# Designing a minibinder for bacteriophage lambda head decoration protein D

The target is bacteriophage lambda head decoration protein D: MKTRAHGSPDQGITLPLTVPEGAQEGIPMPYGSGGLIVVPVTARVTEADLKNPAKSLPQGLRAGQASCYLVGVQLVLSVPLPDGIPEGGVVAVQEGAFSDPAMGTIVGWKVNGKLALRSSQ

The starting binder is: SRREELYRRMMEAVDEIERLVERRDKKGLERKFKELLRFAKENRIPLSLQKFVKAIAIVLSALVASEPSEEPEQDMKNLIEALRREVEEWRRNQ

Modelled complex:
Amino acid sequence: MKTRAHGSPDQGITLPLTVPEGAQEGIPMPYGSGGLIVVPVTARVTEADLKNPAKSLPQGLRAGQASCYLVGVQLVLSVPLPDGIPEGGVVAVQEGAFSDPAMGTIVGWKVNGKLALRSSQ
Amino acid sequence: SRREELYRRMMEAVDEIERLVERRDKKGLERKFKELLRFAKENRIPLSLQKFVKAIAIVLSALVASEPSEEPEQDMKNLIEALRREVEEWRRNQ
């Protein structure tokens, strides 16, 4: 029996993300205000961790970051996005262009400056 | 069957979209996506797939217009494969 729930991405996407001090490995949490949920898969790196020469740290993480699984995301794309979308905010489209989320269809979120494309299901 | 004909038409459209992307024919791509969305609406293709096609159209058009480089080229390939996969899943689900 597969351990993955139906509807989860088979090849989940993980990215280094800045997370709050209360973030816990394995515990889903909101990322930004657009409804994107992430799951930290490492501990959050602290300033003390970076200064401890005896500590082995995951590569590519800075203080305040954890590697996070992006729930409901199938691709992360380097398409140019409109100005003014906050990190974790929704990306929407209407009539052949990126649009105000109130006026269009939500297609994903802004994550690390890129488009995290929403899974269709 | 009618559903099999619709699936064939959808997959032919995806194949043509792939060729237009390879040629970086932005105007042809925009015309093809408009045609595909009209076709999907007229034949009552599920709204979820129509929304996905709309999203892909915008993103692919932006990538086709961008400077050639390794990352946008891979993104375009990934998007076309995602579109194929969604059409195949639609076929399997009814």
């Amino acid at each position: 029996m597969k351990t993955r729930a139906h509807g989860s991405p088979d090849q989940g996407i993980t990215l280094p993300l800045t997370v709050p001090e209360g973030a816990q490995e394995g515990i889903p949490m909101p990322y930004g205000s657009g409804g994107l949920i992430v799951v930290p898969v490492t501990a959050r790196v602290t300033e003390a961790d970076l200064k401890n020469p005896a500590k082995s740290l995951p590569q590519g993480l800075r203080a305040g970051q954890a590697s996070c699984y992006l729930v409901g995301v199938q691709l992360v794309l380097s398409v140019p996005l409109p100005d003014g979308i906050p990190e974790g905010g929704v990306v929407a489209v209407q009539e052949g262009a990126f649009s105000d989320p109130a006026m269009g269809t939500i297609v994903g979120w802004k994550v690390n400056g890129k488009l995290a494309l929403r899974s269709s299901q | 069957s009618r559903r099999e004909e619709l699936y064939r038409r959808m997959m032919e459209a995806v194949d043509e979209i792939e060729r237009l992307v390879e040629r970086r024919d932005k105007k042809g791509l925009e015309r093809k996506f408009k045609e595909l969305l009209r076709f999907a609406k007229e034949n009552r293709i599920p709204l979820s797939l129509q929304k996905f096609v709309k999203a892909i159209a915008i993103v692919l058009s932006a990538l086709v217009a961008s400077e050639p480089s390794e990352e946008p080229e891979q993104d375009m390939k990934n998007l076309i494969e995602a579109l194929r996969r969604e059409v195949e899943e639609w076929r399997r689900n009814q």

All structures and binding effects described here are predicted by computation; none has been measured experimentally.

Step 1. K51E/N78D/L79N alters binder Lys51 in helix 3, which grazes target Thr105, and Asn78 and Leu79 in helix 4. Both rest on target Leu75, and the leucine also meets target Leu77. The modelled interface deteriorates sharply, with no reliable placement of the binder. Polar groups probably cover these target leucines poorly. The starting sequence remains the working design.

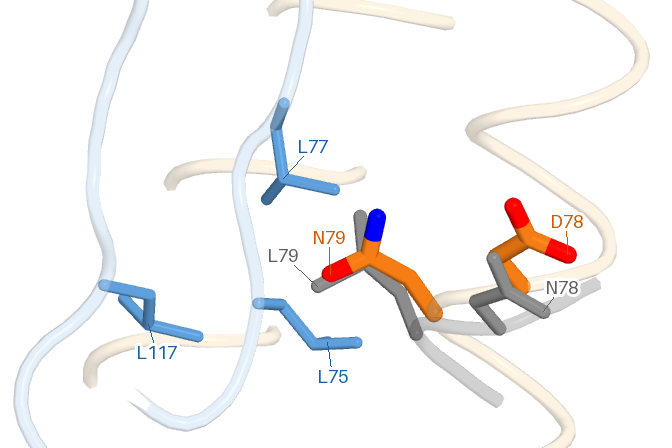
L79N and N78D near target Leu75, Leu77 and Leu117, with old side chains gray, new ones orange and target residues blue. The close-ups each come from a single predicted structure, whose polar contacts are dashed; the text follows the consensus of the predictions, so the two can differ.

Step 2. L63M/N78Y replaces helix 3's Leu63, at the edge of target Val79, and helix 4's Asn78, against target Leu75. The variant is expected to be a weaker binder and is dropped. Its position is uncertain, so the contacts cannot show which mutation matters.

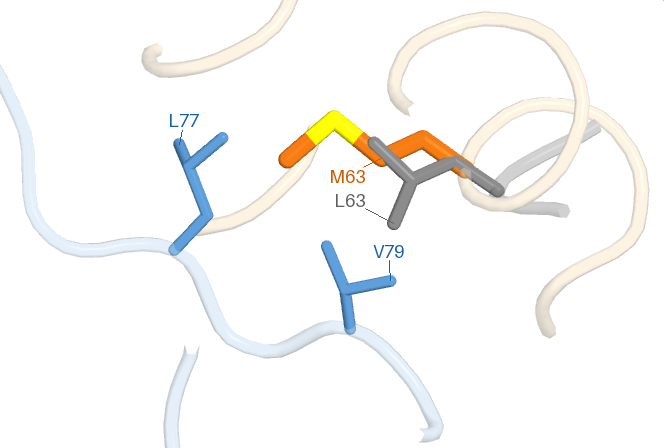
L63M beside target Leu77 and Val79.

Step 3. In F52A/L79Y/E86D, the binder gives up Phe52 (helix 3, against target Gln74 and Ser120), Leu79 (on the two target leucines) and Glu86 (helix 4, hydrogen-bonded to target Ser120). Much weaker binding is predicted, without a dependable pose. The shorter side chains at 52 and 86 may fall short, while tyrosine may crowd the leucines.

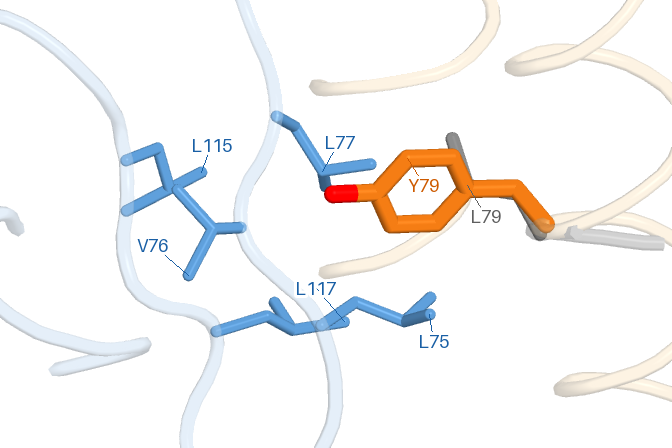
L79Y overlaid on the earlier pose, near target Leu75, Leu77 and Leu115.

Step 4. V59Y/L79P/E86D changes the binder's Leu79 and Glu86 again, along with helix 3's Val59, which touches target Val79. The modelled interface deteriorates badly, and no clear arrangement emerges. Proline lacks a backbone NH and may disrupt the middle of helix 4.

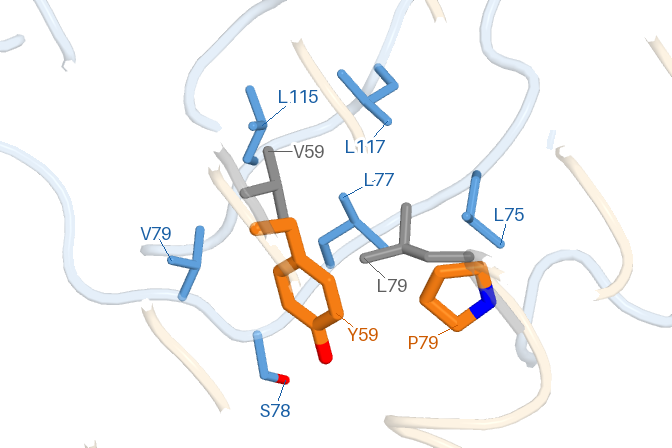
V59Y and L79P near target Leu75, Leu77, Val79 and Leu115.

Step 5. I58F/D75M/L79I mutates binder Leu79 and two other contact residues. Ile58 in helix 3 lies against target Val93 and the Gly96–Ala97–Phe98 loop; Asp75 in helix 4 touches target Leu77 and hydrogen-bonds to the target's Ser78 backbone. A weaker binder is expected, and its pose is unresolved. Methionine cannot reproduce aspartate's hydrogen bond, and phenylalanine may be too large for the loop.

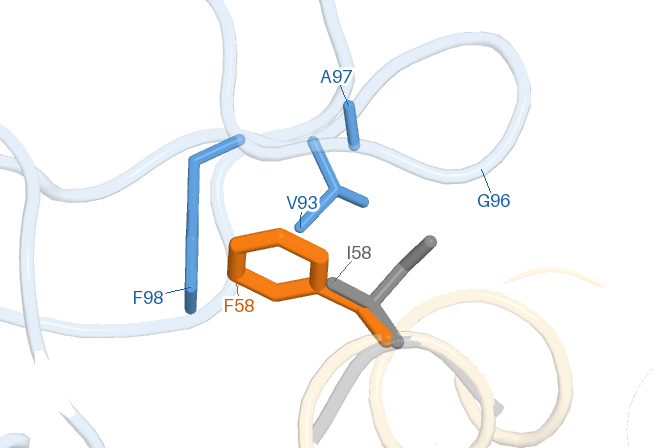
I58F overlaid on the earlier pose, by target Val93, Gly96, Ala97 and Phe98.

Step 6. S48N/K51R/L79F combines mutations at helix 3's Ser48 and Lys51, which brush target Gln121 and Thr105 respectively, with another at binder Leu79. The modelled interface deteriorates greatly and loses its defined pose. Every variant replacing Leu79 has fared worse, suggesting that leucine's shape matters beyond its hydrophobicity, though none changes it alone.

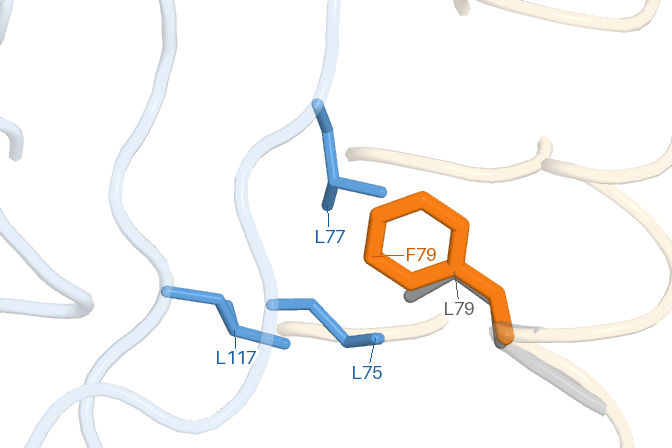
L79F overlaid on the earlier pose, near target Leu75, Leu77 and Leu117.

Step 7. I56F/I58T/A82P changes the binder's loop-facing Ile58 and two light contacts: Ile56 in helix 3, near target Leu117, and Ala82 in helix 4, near target Gln74 and Leu75. This is expected to be a far weaker binder, with no trustworthy placement. A proline within helix 4 is one plausible cause, but the effects cannot be separated.

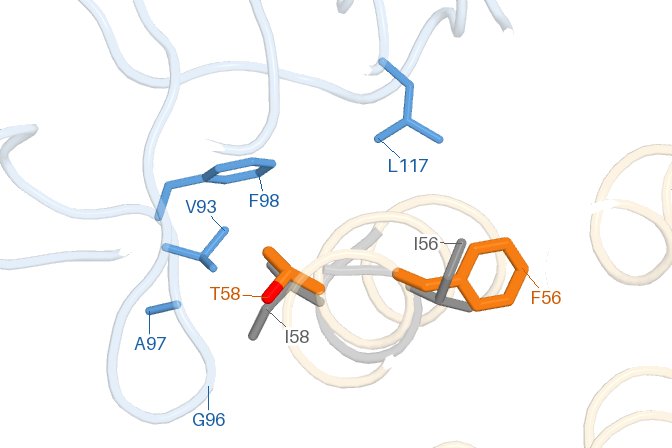
I58T and I56F overlaid on the earlier pose, near target Val93, Phe98 and Leu117.

Step 8. F52L/V59N removes the binder's ring beside target Gln74 and Ser120 and its valine against target Val79. The modelled interface deteriorates severely, leaving the pose undetermined. Asparagine's amide may be poorly satisfied in these hydrophobic surroundings. The working design is still the original.

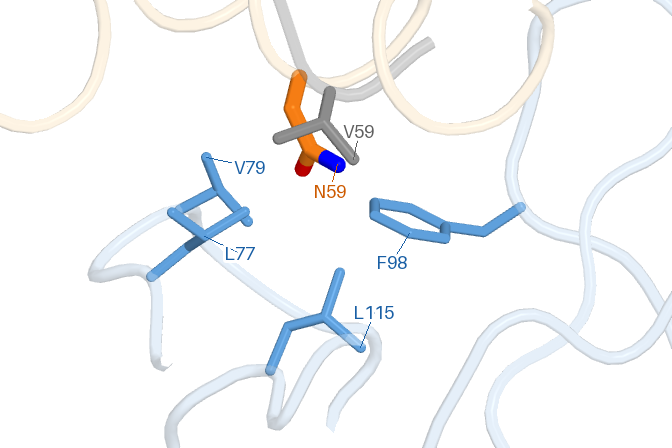
V59N among target Leu77, Val79, Phe98 and Leu115.

Step 9. K51F/I58V replaces binder Lys51, marginally in contact with target Thr105, and shortens Ile58 at the target's Gly96–Phe98 loop. The modelled interface improves, and this becomes the working design. Phe51 now lies against target Thr105, while Val58 keeps all of isoleucine's partners. The added contact, an easier fit at the loop, or both could be responsible.

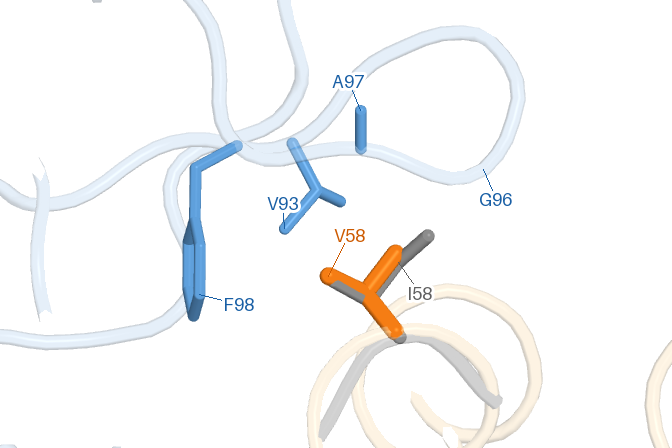
I58V against target Val93, Gly96, Ala97 and Phe98.

Step 10. F51L/V58T/V59P revisits both new residues, which touch target Thr105 and the loop, and changes binder Val59 on target Val79. The result is expected to be a stronger binder, and all three mutations are carried forward. Thr58, similar in shape to valine, keeps the packing and adds hydrogen bonding to the backbone of target Gly96 and Ala97. Pro59 settles against target Phe98 and Leu115. These gains seem to outweigh Leu51's fainter contact and the packing lost from binder Phe52 to target Gln74 and from binder Glu86 to target Ser120. Threonine's presence here suggests that step 7 suffered from its other mutations or its different context.

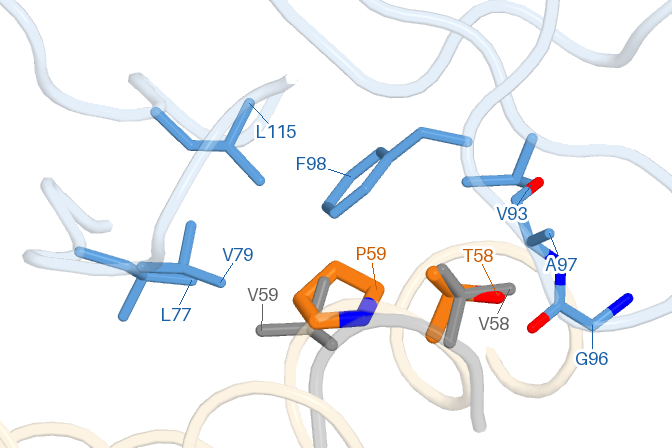
V58T and V59P near target Val79, Gly96, Ala97, Phe98 and Leu115.

Step 11. F52Q/D75F/E81Y alters binder Phe52, now only skimming target Gln74, Leu117 and Ser120; Asp75, bonded to the target's Ser78 backbone; and helix 4's Glu81, which grazes target Lys2 and Thr3. The modelled interface deteriorates markedly, and the binder cannot be placed reliably. Exchanging aspartate for a bulky ring that cannot make its hydrogen bond probably contributes.

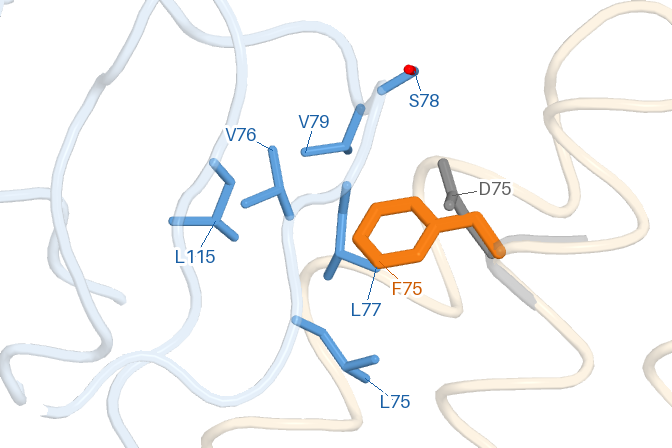
D75F overlaid on the earlier pose, along target Leu75 to Val79.

Step 12. L51I/E71W/R92W changes binder Leu51, lightly touching target Thr105, and helix 4's Glu71 and Arg92. Glu71 hydrogen-bonds to target Ser78 and forms a salt bridge with target Lys114; Arg92 has no lasting partner. Weaker binding is expected, so the variant is set aside. Ile51 still grazes the threonine, and neither tryptophan holds a contact, making the loss of glutamate's polar links the likeliest explanation.

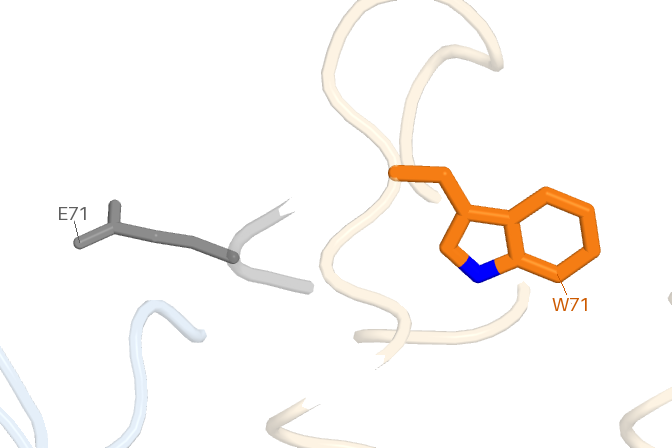
E71W, with the old binder overlaid on the new pose and no target residue close enough to draw.

Step 13. E71P/D75N/R92K replaces both binder acids that engage target Ser78, plus the unengaged Arg92. The modelled interface deteriorates steeply, and the pose becomes unreliable. Proline cannot form the salt bridge to target Lys114, and neutral asparagine may accept a backbone hydrogen bond less well than aspartate.

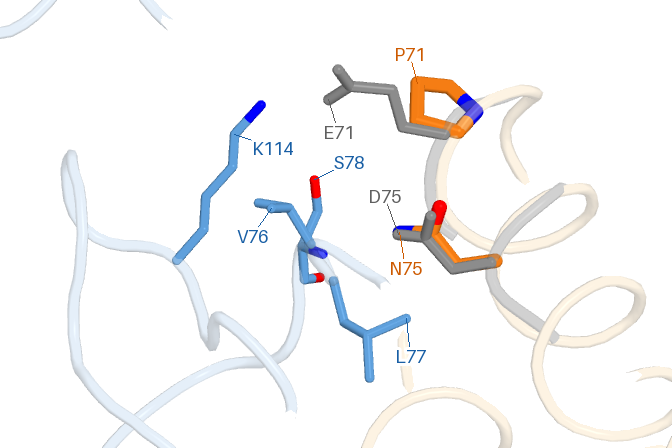
D75N and E71P overlaid on the earlier pose, near target Leu77, Ser78 and Lys114.

Step 14. L63W/A82G/R92Y mutates binder Leu63, now resting on target Val79, Ala82 near target Gln74 and Leu75, and the contact-free Arg92. A much weaker binder is expected, with no settled orientation. Tryptophan may overfill its site, and glycine may loosen helix 4.

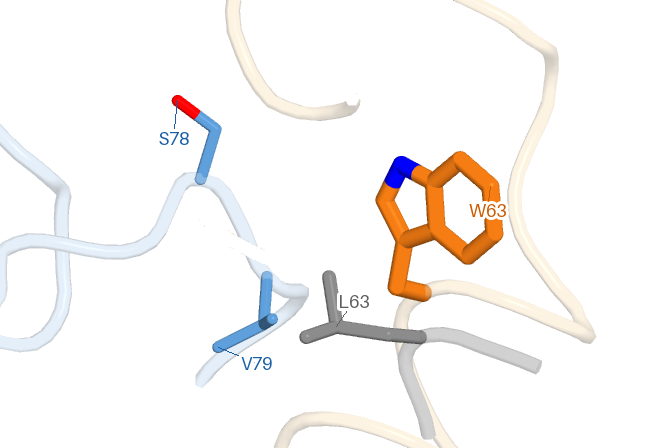
L63W beside target Ser78 and Val79.

Step 15. A62E/L63K/R84Q changes helix 3's Ala62, which brushes target Val79 and Pro80, its neighbour Leu63 on the same valine, and helix 4's Arg84, which has no stable contact. The modelled interface deteriorates heavily and yields no credible pose. Burying charges against this nonpolar loop is probably costly.

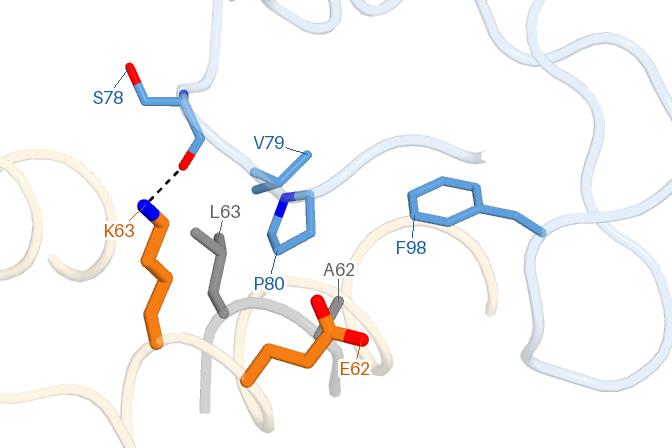
L63K and A62E near target Ser78, Val79, Pro80 and Phe98.

Step 16. F52Y/A55S/L63M lies entirely in binder helix 3: Phe52 skims target Gln74, Leu117 and Ser120, Ala55 sits on target Val107, and Leu63 meets target Val79. The variant is expected to be a stronger binder and becomes the working design. Tyr52 hydrogen-bonds to target Gln74 and presses against it and Ser120, while Ser55 keeps alanine's contact. Flexible Met63 extends across target Leu77, Ser78 and Val79. Binder Pro59 and Ala62 also gain packing with target Val79 and Pro80 respectively, and Asp75 adds a hydrogen bond to target Ser78. The benefit probably comes from this broader fit, although no mutation is isolated. L63M also appeared in step 2, so N78Y or the earlier background may explain that loss.

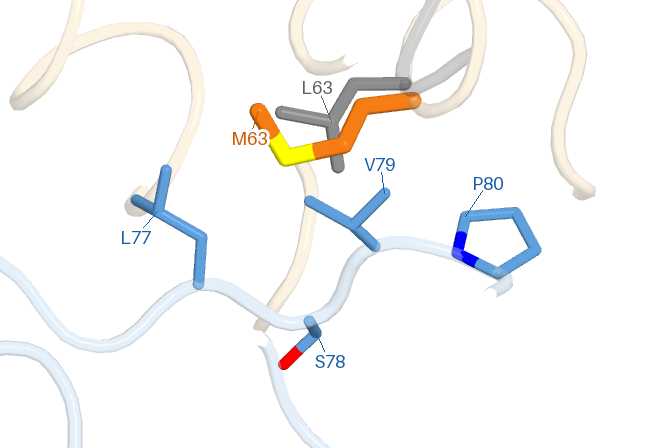
L63M alongside target Leu77, Ser78, Val79 and Pro80.

Step 17. T58V/A82L replaces binder Thr58, hydrogen-bonded to the target's Gly96 and Ala97 backbone, and Ala82, in light contact with target Pro9, Gln74 and Leu75. The modelled interface deteriorates, and neither mutation is kept. Val58 retains the packing but not the hydrogen bonding. Leu82 touches alanine's neighbours more fully, yet binder Tyr52 stops packing against target Gln74. Either loss could matter.

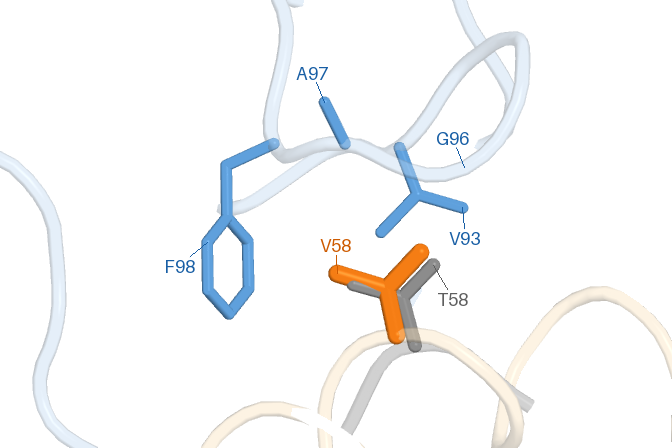
T58V by target Val93, Gly96, Ala97 and Phe98.

Step 18. P72S/A82L pairs the same Ala82 mutation with one at helix 4's Pro72, which grazes target Ser78. It is expected to be a weaker binder. Ser72 has no persistent contact, Leu82 gains the same packing, and binder Tyr52 again loses its packing with target Gln74. The repetition suggests that leucine interferes with the tyrosine's fit, though A82L is never tried alone.

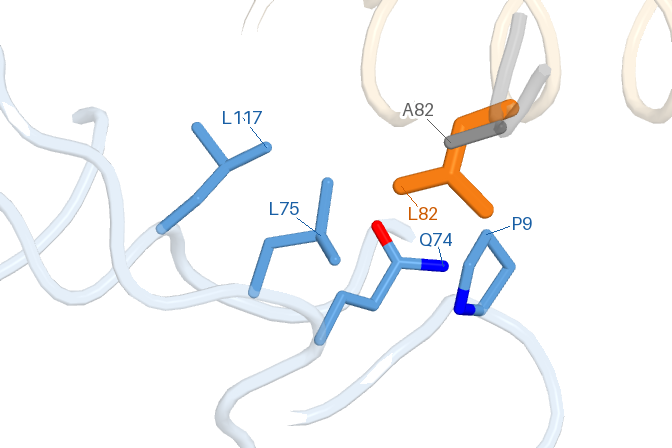
A82L near target Pro9, Gln74, Leu75 and Leu117.

Step 19. L51F/P59T changes binder Leu51, by now without a lasting contact, and Pro59, which sits against target Val79 and Leu115. The modelled interface deteriorates drastically, with no convincing pose. Since Phe51 was tolerated in step 9, suspicion falls on Thr59, which may alter helix 3's shape or put a hydroxyl against nonpolar surface.

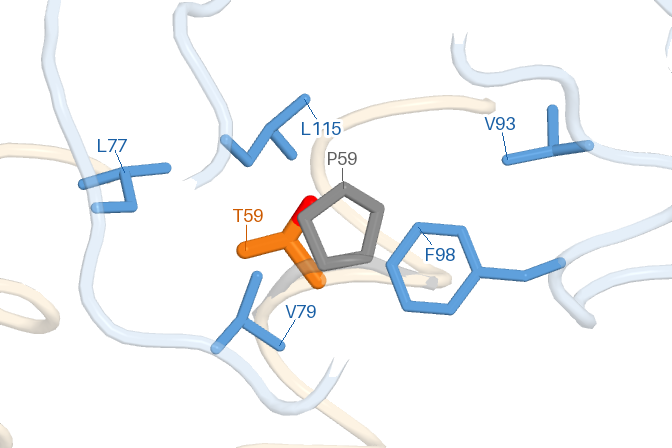
P59T among target Leu77, Val79, Val93, Phe98 and Leu115.

The best design is that of step 16, carrying K51L/F52Y/A55S/I58T/V59P/L63M. It has a confidently modelled interface and is expected to be a far stronger binder than the start.

Its sequence is: SRREELYRRMMEAVDEIERLVERRDKKGLERKFKELLRFAKENRIPLSLQLYVKSIATPLSAMVASEPSEEPEQDMKNLIEALRREVEEWRRNQ

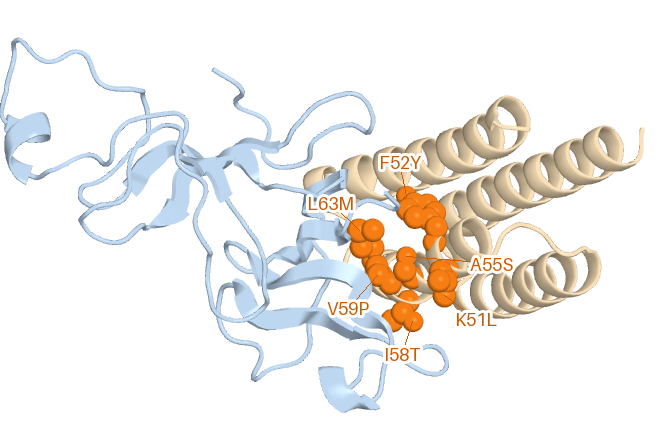
The final complex, with the target pale blue, the binder pale orange and side chains that differ from the start as orange spheres.

The predictions favor close nonpolar packing bordered by hydrogen bonds. In binder helix 3, that means tyrosine at 52 for target Gln74, a small residue at 55 for target Val107, and threonine at 58 for the target's Gly96–Ala97 backbone. Proline at 59, alanine at 62 and methionine at 63 cover the hydrophobic surface around target Val79, Pro80, Phe98 and Leu115. In helix 4, the predictions favor keeping Glu71 for target Ser78 and Lys114, Asp75 for target Ser78, Asn78 and Leu79 over the target leucines, and Glu86 for target Gln74 and Ser120. They disfavor charges at binder 62 and 63, polar residues at 59, large rings at 58, 59, 63 and 79, extra bulk at 82, and proline or glycine in the middle of helix 4. Each preference is inferred from mutations made in combination.